Engineer: The target is a 2'-5' RNA ligase family protein from Actinomycetes: MTSGDSTTSRDAVIGVAIPVPEPWGEYLRQLRVDYGDTRARHIPTHITLLPPTTTTSAALDGVRAHLSEVAARHTPFEAILRGTGTFRPVSDVVYVQVAQGVASCEQLERDVRSGPLERELSFPYHPHVTLAHDLPQRVLDQVFADLTGFSCTFQVEAFRLYGHRGDELWSPLQDFPMGAAER

The starting design is a 94-residue minibinder: MTALEVLREFSERSLKMMPEASEESKRRYREAVRELLSKISDEELEENLAEILREIKEIAKEEFPEFIRELSEELGILYLYLMKRFREERERKR

Predicted starting complex, target first:
Amino acid sequence: MTSGDSTTSRDAVIGVAIPVPEPWGEYLRQLRVDYGDTRARHIPTHITLLPPTTTTSAALDGVRAHLSEVAARHTPFEAILRGTGTFRPVSDVVYVQVAQGVASCEQLERDVRSGPLERELSFPYHPHVTLAHDLPQRVLDQVFADLTGFSCTFQVEAFRLYGHRGDELWSPLQDFPMGAAER
Amino acid sequence: MTALEVLREFSERSLKMMPEASEESKRRYREAVRELLSKISDEELEENLAEILREIKEIAKEEFPEFIRELSEELGILYLYLMKRFREERERKR
Repeated sequence: MTSGDSTTSRDAVIGVAIPVPEPWGEYLRQLRVDYGDTRARHIPTHITLLPPTTTTSAALDGVRAHLSEVAARHTPFEAILRGTGTFRPVSDVVYVQVAQGVASCEQLERDVRSGPLERELSFPYHPHVTLAHDLPQRVLDQVFADLTGFSCTFQVEAFRLYGHRGDELWSPLQDFPMGAAER
Repeated sequence: MTALEVLREFSERSLKMMPEASEESKRRYREAVRELLSKISDEELEENLAEILREIKEIAKEEFPEFIRELSEELGILYLYLMKRFREERERKR
């Protein structure tokens, strides 16, 4: 049986994100699964730069070239993830805040969202690391409280292009190392 | 721009980011959001921001169930942005 019989084969759904490195990446991913967000099983912990975006195989070479150029213009920077936030009462999301590195994430996101990936935003980009999405309110309260004291520090040295294959399966496609810091 | 104008613009731009959604669903969404916002003053928006954004979320869920996760998260971010903006405006008037 075929799902989506009326849709032509779409070549790819992609995303771009800063991966949260080990040990914090796996720690936070497993926490999401343990709280009941089972979709997180296949979603590496990340700070989004480009949300899921439909593209074609023909466009991918241009997208990769664009992302390489963006990475070359940015230098590694320090990020601190600390404390929790929530998009409630509007959206049932609890997240870890980016406490340091916000301006660098903002600049990187703006450059990623240009050229072949041009997209207008109606509001300022807000970097964050999702911990829970659409779980019962009591669970969201627990996640918020449990991780309010969480903190980690890491260097952002690259960002990553992902393929999204149905059911929120995230497959790494390419890393884009950022430019060397000038001495 | 007023907060109401920001919200109208958000709704229009959201439609552009859902190329796979049917034109009929986009039309129904646009009409429902426009009717909702046409009944609301800037002051009423400030007093009821979360409720109004949740109503928009429900309209979007009805029309675009496959995109609701992204839309819901964006509406959450918009809420934080507008709340910060309203707070800053009140502080300037003190």

Where do they meet?

Analyst: Mostly along the binder's fourth helix, with help from its first and third. They face two target loops, one carrying Phe87, Pro89, Val90 and Ser91, the other running from Arg119 to His126, and nearby strand residues such as His133. All structures and binding effects here are model predictions, and experiments might disagree.

Engineer: Taking that design as the baseline, what does G76A do?

Analyst: Binder Gly76, in helix 4, only grazes target Phe87, Val90 and Ser91. Computed binding goes down sharply with alanine. The methyl presses on Phe87 and Val90, while binder Ser72 loses its backbone hydrogen bond to target Ser91. The helix probably lies too close here to fit a side chain.

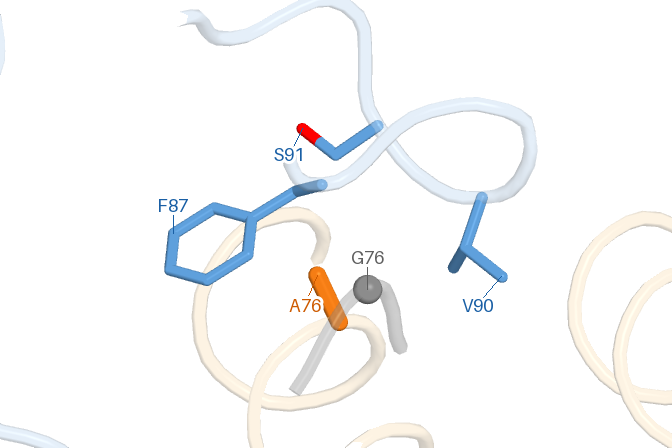
G76A is shown with the old residue gray, the new one orange, and target Phe87, Val90 and Ser91 blue. Throughout, dashed lines are the polar contacts of just the one model drawn; a bond that most other predictions lack is treated as absent in the text.

Engineer: What about E20M/Y81V?

Analyst: The binder's loop residue Glu20 forms a salt bridge with target Arg10, and its helix 4 residue Tyr81 rests on target Pro124. The pair is computed to be unfavorable. Methionine finds no steady partner, and valine touches target Phe123 instead. Losing either the bridge or the ring could be responsible.

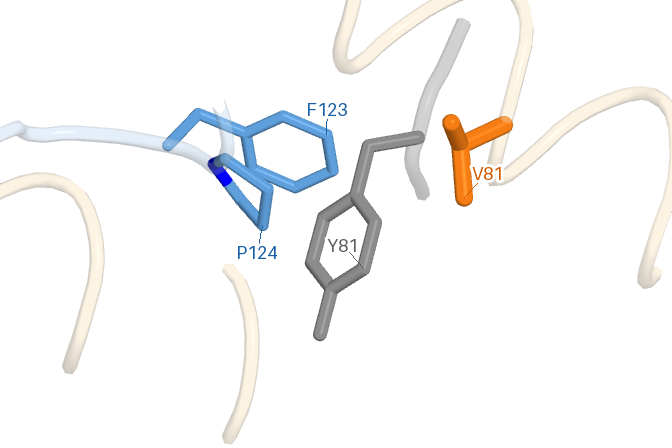
Y81V is shown with target Phe123 and Pro124.

Engineer: And L53W/Y81F?

Analyst: Binder Leu53, in helix 3, meets target Val90, and Tyr81 again starts on target Pro124. This design is much less likely to bind, by the model. Both contacts persist, and phenylalanine adds target Phe123, but binder Lys57 trades its hydrogen bond to Val90's backbone for a salt bridge with target Asp134. Tryptophan's bulk may displace helix 3, though the missing hydroxyl could also matter.

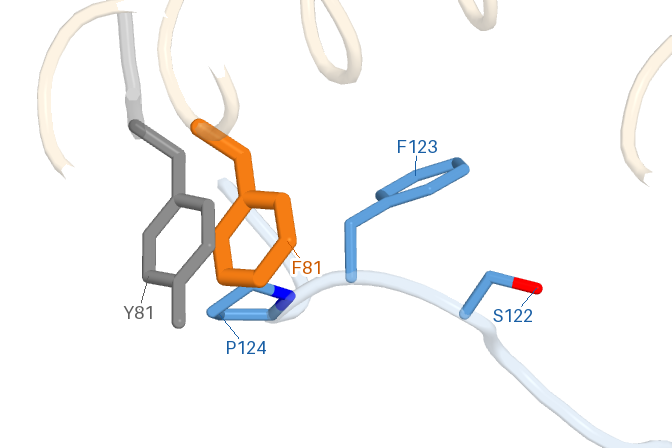
Y81F is shown with target Ser122, Phe123 and Pro124.

Engineer: How does E70D/S72D fare?

Analyst: In helix 4, Glu70 brushes target Pro52, and Ser72 hydrogen bonds to target Ser91. Computed binding goes up, making this the baseline. Asp70 has no steady contact, while Asp72 keeps the Ser91 bonds and adds one to target His133. That bond may outweigh repulsion from nearby target Asp134, although neither substitution is tested alone.

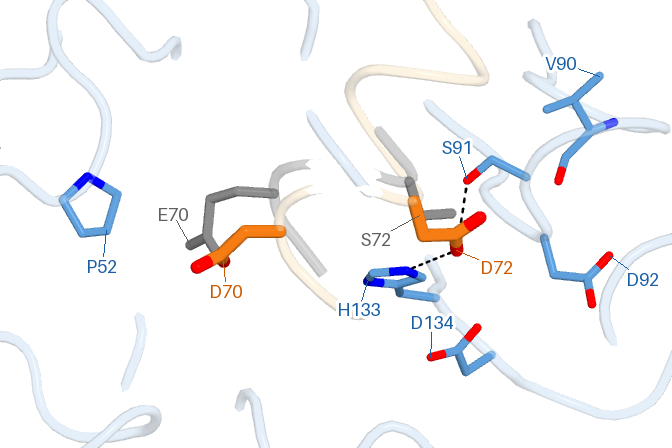
E70D/S72D is shown with target Pro52, Ser91, His133 and Asp134.

Engineer: What if R69E reverses a charge?

Analyst: Binder Arg69, in helix 4, lies against target His133, near the likewise positive target Arg39. The reversal is computed to be unfavorable. Glutamate pairs with Arg39 but approaches target Asp167, and binder Asp72 and Glu73 lose hydrogen bonds to target His133 and His128, respectively. The new bridge apparently cannot repay those costs.

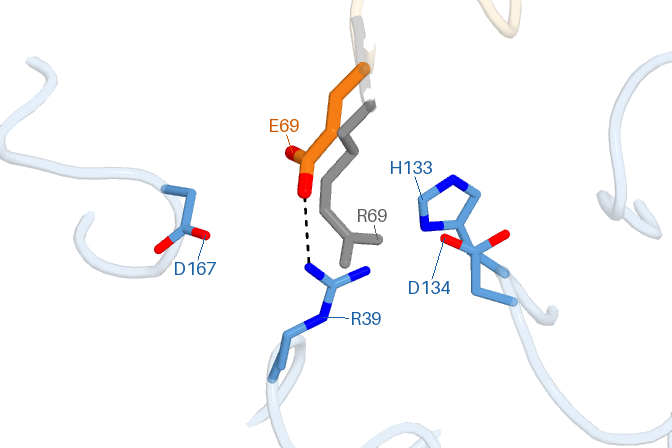
R69E is shown with target Arg39, His133 and Asp167.

Engineer: What happens with E73S/Y79L?

Analyst: On helix 4, Glu73 touches target Phe87 and hydrogen bonds to target His128 and Thr130, while Tyr79 covers target Pro89 and Val90. Computed binding goes down steeply. Serine hardly reaches the target, and leucine retains only Val90. Reduced packing at either position is a plausible cause.

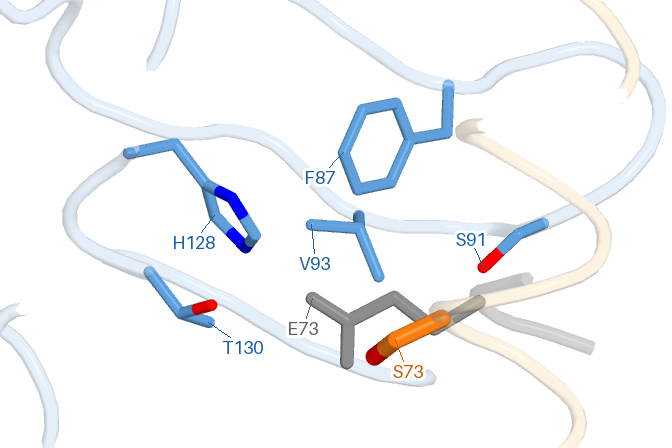
E73S is shown with target Phe87, His128 and Thr130.

Engineer: And P19E/A50E?

Analyst: Binder Pro19, in a loop, has no steady partner, and Ala50, in helix 3, skims target Pro89 and Val90. Computed binding is essentially unchanged, so the baseline stays. Glu19 grazes target Thr54 and Glu50 leans on Pro89, contacts perhaps too peripheral to matter.

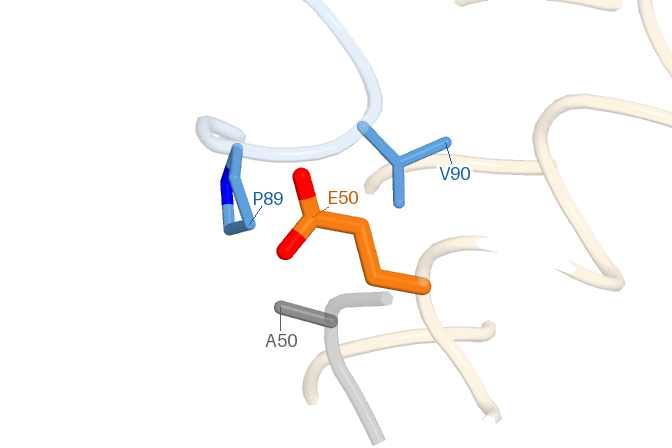
A50E is shown with target Pro89 and Val90.

Engineer: What comes of M17Q/E73L?

Analyst: Met17, in helix 1, has no steady contact in this baseline, and Glu73 meets target Phe87, His128 and Thr130. The result is more likely to bind, by the model, and becomes the baseline. Gln17 hydrogen bonds to target Arg119, while Leu73 stays on Phe87 without glutamate's hydrogen bonds. The gain could reflect glutamine's bond, or the lower cost of burying an uncharged side chain.

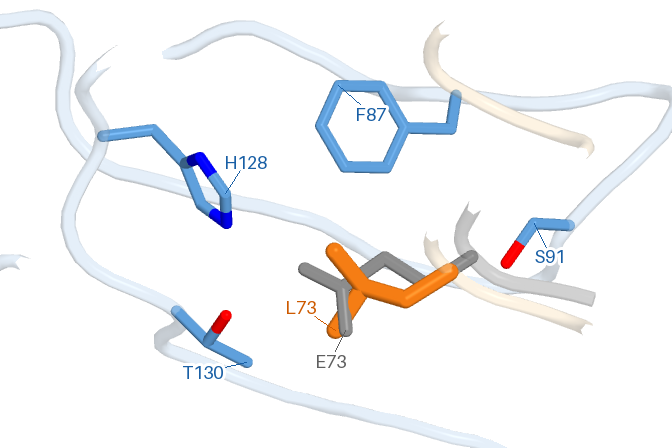
E73L is shown with target Phe87, Ser91, His128 and Thr130.

Engineer: How about R69S/Y79F?

Analyst: Binder Arg69 now forms a salt bridge with target Asp37 and lies against target Arg39 and His133. Binder Tyr79 covers target Pro89 and Val90. Computed binding goes down. Phenylalanine keeps both contacts, but serine holds none, and binder Arg54 loses a hydrogen bond to Pro89's backbone. The loss of arginine's contacts may explain it, though tyrosine's hydroxyl could contribute.

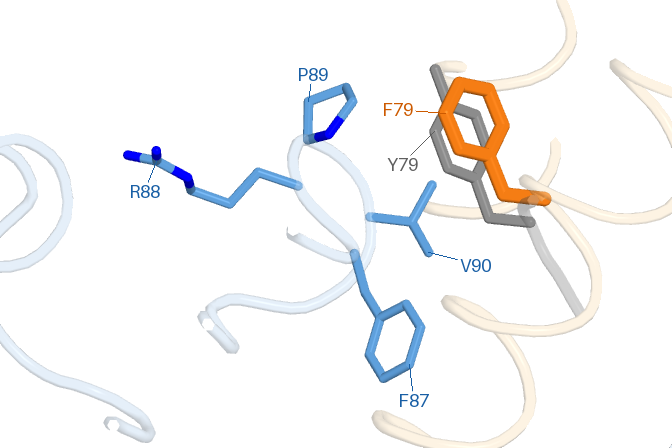
Y79F is shown with target Pro89 and Val90.

Engineer: What does E20Y change?

Analyst: Binder Glu20 now hydrogen bonds to target Thr54, near the negative target Asp11. The substitution is computed to be about neutral and is not kept. Tyrosine merely brushes target Val13, so the lost bond and the relieved repulsion may cancel.

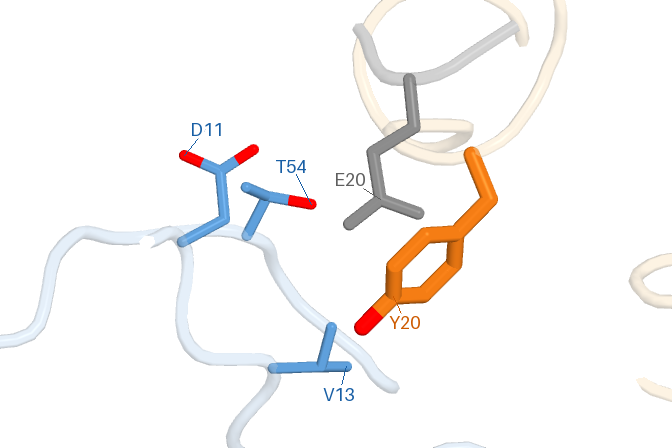
E20Y is shown with target Asp11, Val13 and Thr54.

Engineer: And the round with R69K/D72L?

Analyst: Binder Arg69 engages target Asp37, Arg39 and His133, and binder Asp72 hydrogen bonds to target Ser91 and His133. By the model, this variant is far less likely to bind. It has no reliable placement on the target, so new contacts cannot be read. Leucine's side chain cannot make aspartate's hydrogen bonds, which is one possible cause.

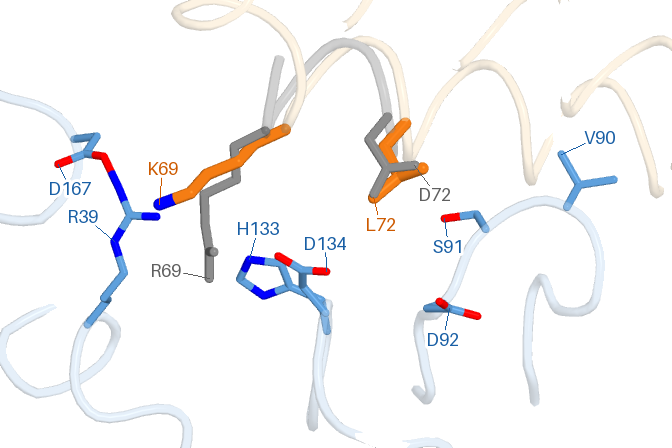
R69K/D72L is shown with target Arg39, Ser91 and His133.

Engineer: What about F10L, in helix 1?

Analyst: Binder Phe10 sits against target Ser122 and Phe123. Leucine is computed to be strongly unfavorable. It keeps only Ser122, and binder Leu78 and Tyr81 also lose Phe123. The binder's ring seems to organize a hydrophobic cluster around that target residue.

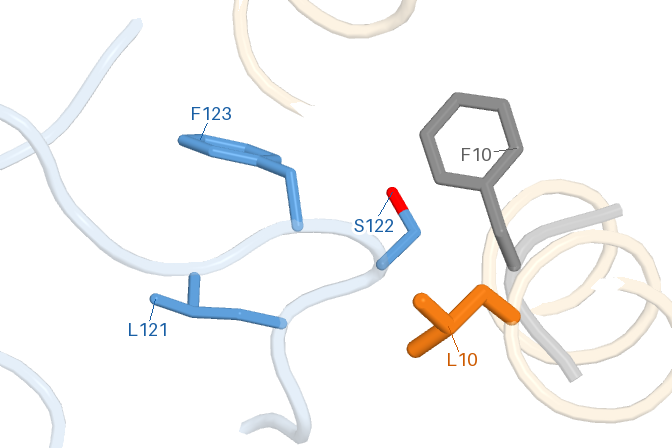
F10L is shown with target Leu121, Ser122 and Phe123.

Engineer: How does L75V/L80F do?

Analyst: In helix 4, Leu75 just reaches target Val90, and Leu80 rests on target Phe87. Computed binding goes down a long way. Valine settles against Val90 and phenylalanine adds target His126, but binder Glu20 and Asp70 lose target Thr54 and Pro52. The new local packing may tilt the binder away elsewhere.

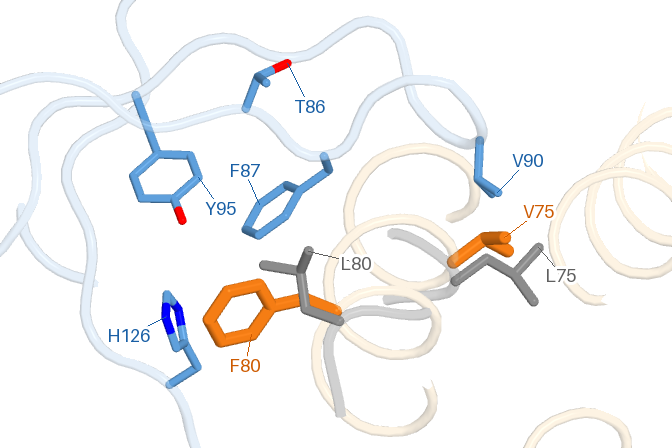
L75V/L80F is shown with target Phe87, Val90 and His126.

Engineer: And I77A?

Analyst: Ile77, in helix 4, contacts target Phe87, Phe123 and His126. Alanine is computed to be favorable and joins the baseline. It keeps both phenylalanines and releases His126, while binder Leu73 gains target His133 and binder Leu80 gains target Tyr95. A smaller side chain probably lets the helix seat more closely.

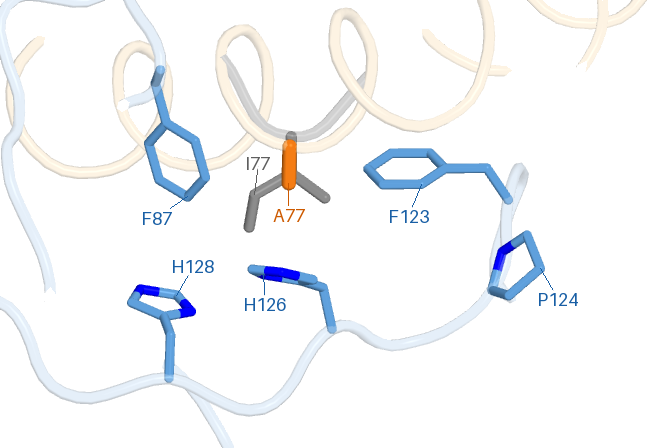
I77A is shown with target Phe87, Phe123 and His126.

Engineer: What follows from L53A/A77L?

Analyst: Binder Leu53 touches target Val90, and binder Ala77 touches target Phe87 and Phe123. The design is less likely to bind, by the model. Ala53 retains Val90 and Leu77 adds target His126, but binder Leu73 loses target Val93 and His133, and binder Asp72 loses its backbone bond to target Ser91. Bulk at 77 may lift the helix, though trimming Leu53 could also cost something.

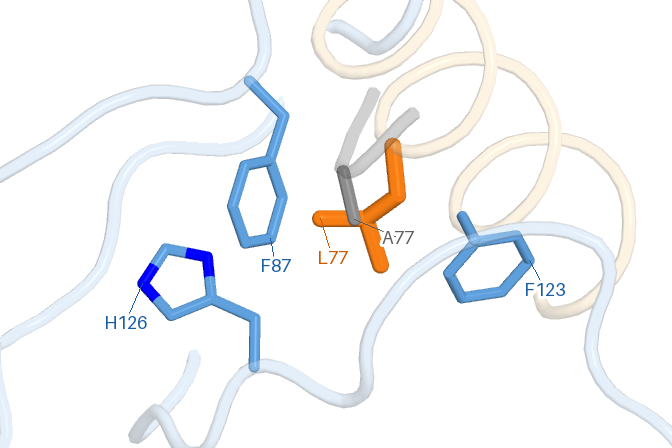
A77L is shown with target Phe87, Phe123 and His126.

Engineer: What about L73I/A77Y?

Analyst: Binder Leu73 lies on target Val93 and His133, with Ala77 against the two target phenylalanines. Computed binding goes down markedly. Isoleucine keeps only His133, tyrosine extends to target His126 and His128, and binder Leu80 loses target Tyr95. Crowding at 77 again seems plausible, perhaps compounded by isoleucine's branching.

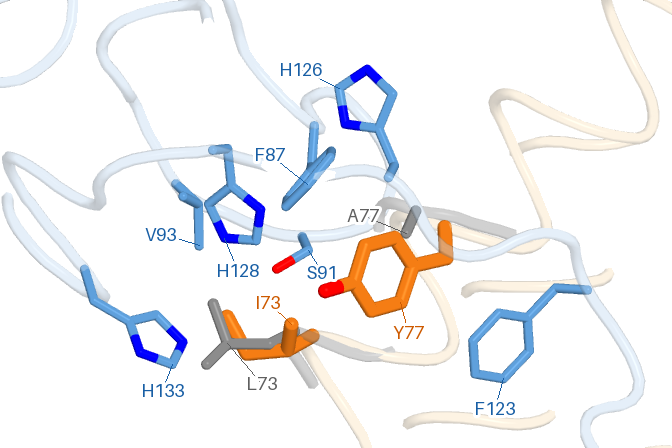
L73I/A77Y is shown with target Phe87, Val93, Phe123, His126, His128 and His133.

Engineer: What does G76E do?

Analyst: Binder Gly76 makes only light contact with target Phe87, Val90 and Ser91. With glutamate, the design is much less likely to bind, by the model, and no dependable bound arrangement emerges. As with alanine, lack of room is the likely problem.

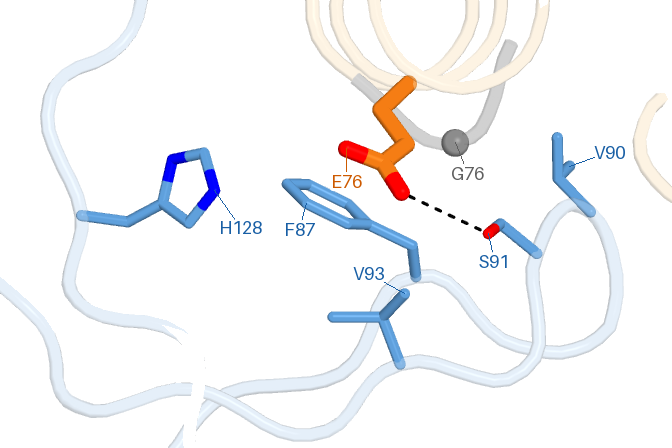
G76E is shown with target Phe87, Val90 and Ser91.

Engineer: And V6G/P19D?

Analyst: Val6, in helix 1, grazes target Ser122, and binder Pro19 now rests on target Thr54. The pair is computed to be highly unfavorable. Glycine still grazes Ser122, and aspartate has no steady partner. These small contact changes hardly explain the drop, but both substitutions could loosen the binder's backbone.

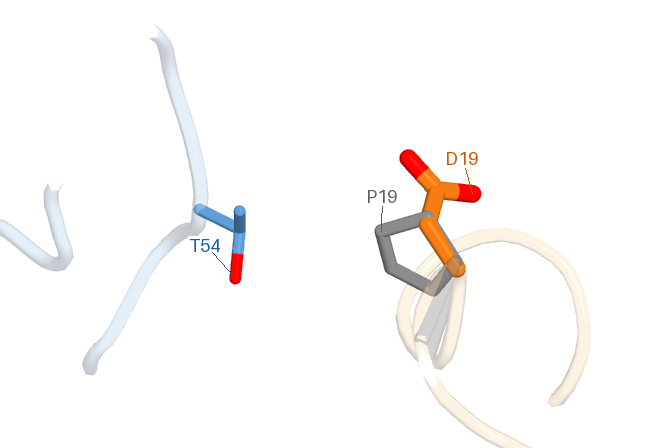
P19D is shown with target Thr54.

Engineer: Which design comes out best overall?

Analyst: The one carrying M17Q/E70D/S72D/E73L/I77A. By the model, it is far more likely to bind than the starting design, and its interface is confidently predicted. Its sequence is: MTALEVLREFSERSLKQMPEASEESKRRYREAVRELLSKISDEELEENLAEILREIKEIAKEEFPEFIRDLDLELGALYLYLMKRFREERERKR

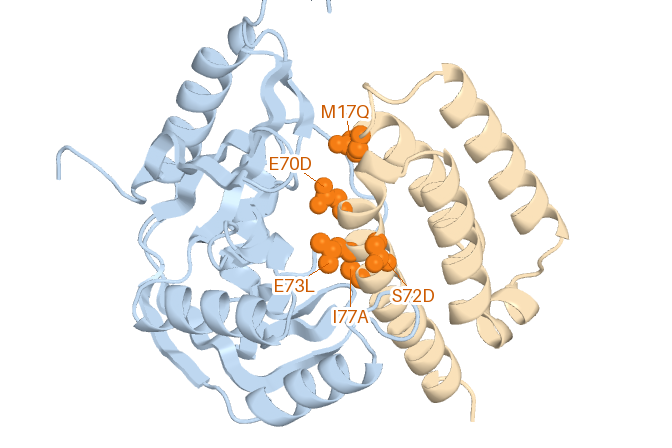
The final complex is shown with the target pale blue, the binder pale orange, and the side chains of M17Q/E70D/S72D/E73L/I77A as orange spheres.

Engineer: So what does this target want from a binder?

Analyst: The predictions favor a closely seated helix 4, with glycine at 76 and alanine at 77 beside target Phe87. They also favor an aromatic ring at binder position 10, joining Leu78 and Tyr81 around target Phe123, and arginine over glutamate at 69, where it can reach target Asp37 and His133. Single substitutions support these preferences.

Paired substitutions suggest the rest, less firmly. Binder position 72 suits an aspartate that hydrogen bonds to target Ser91 and His133, and 73 suits a leucine against target Val93 and His133. Their companions, Asp70 and Gln17, may share the credit. Binder Leu53, Tyr79 and Leu80 provide hydrophobic cover for the target loop from Phe87 to Val90.

The predictions discourage adding a side chain at 76, adding bulk at 77, or stripping the polar contacts at 69 and 72. An extra contact or salt bridge tends to be unfavorable when its neighbors lose their hold on the target.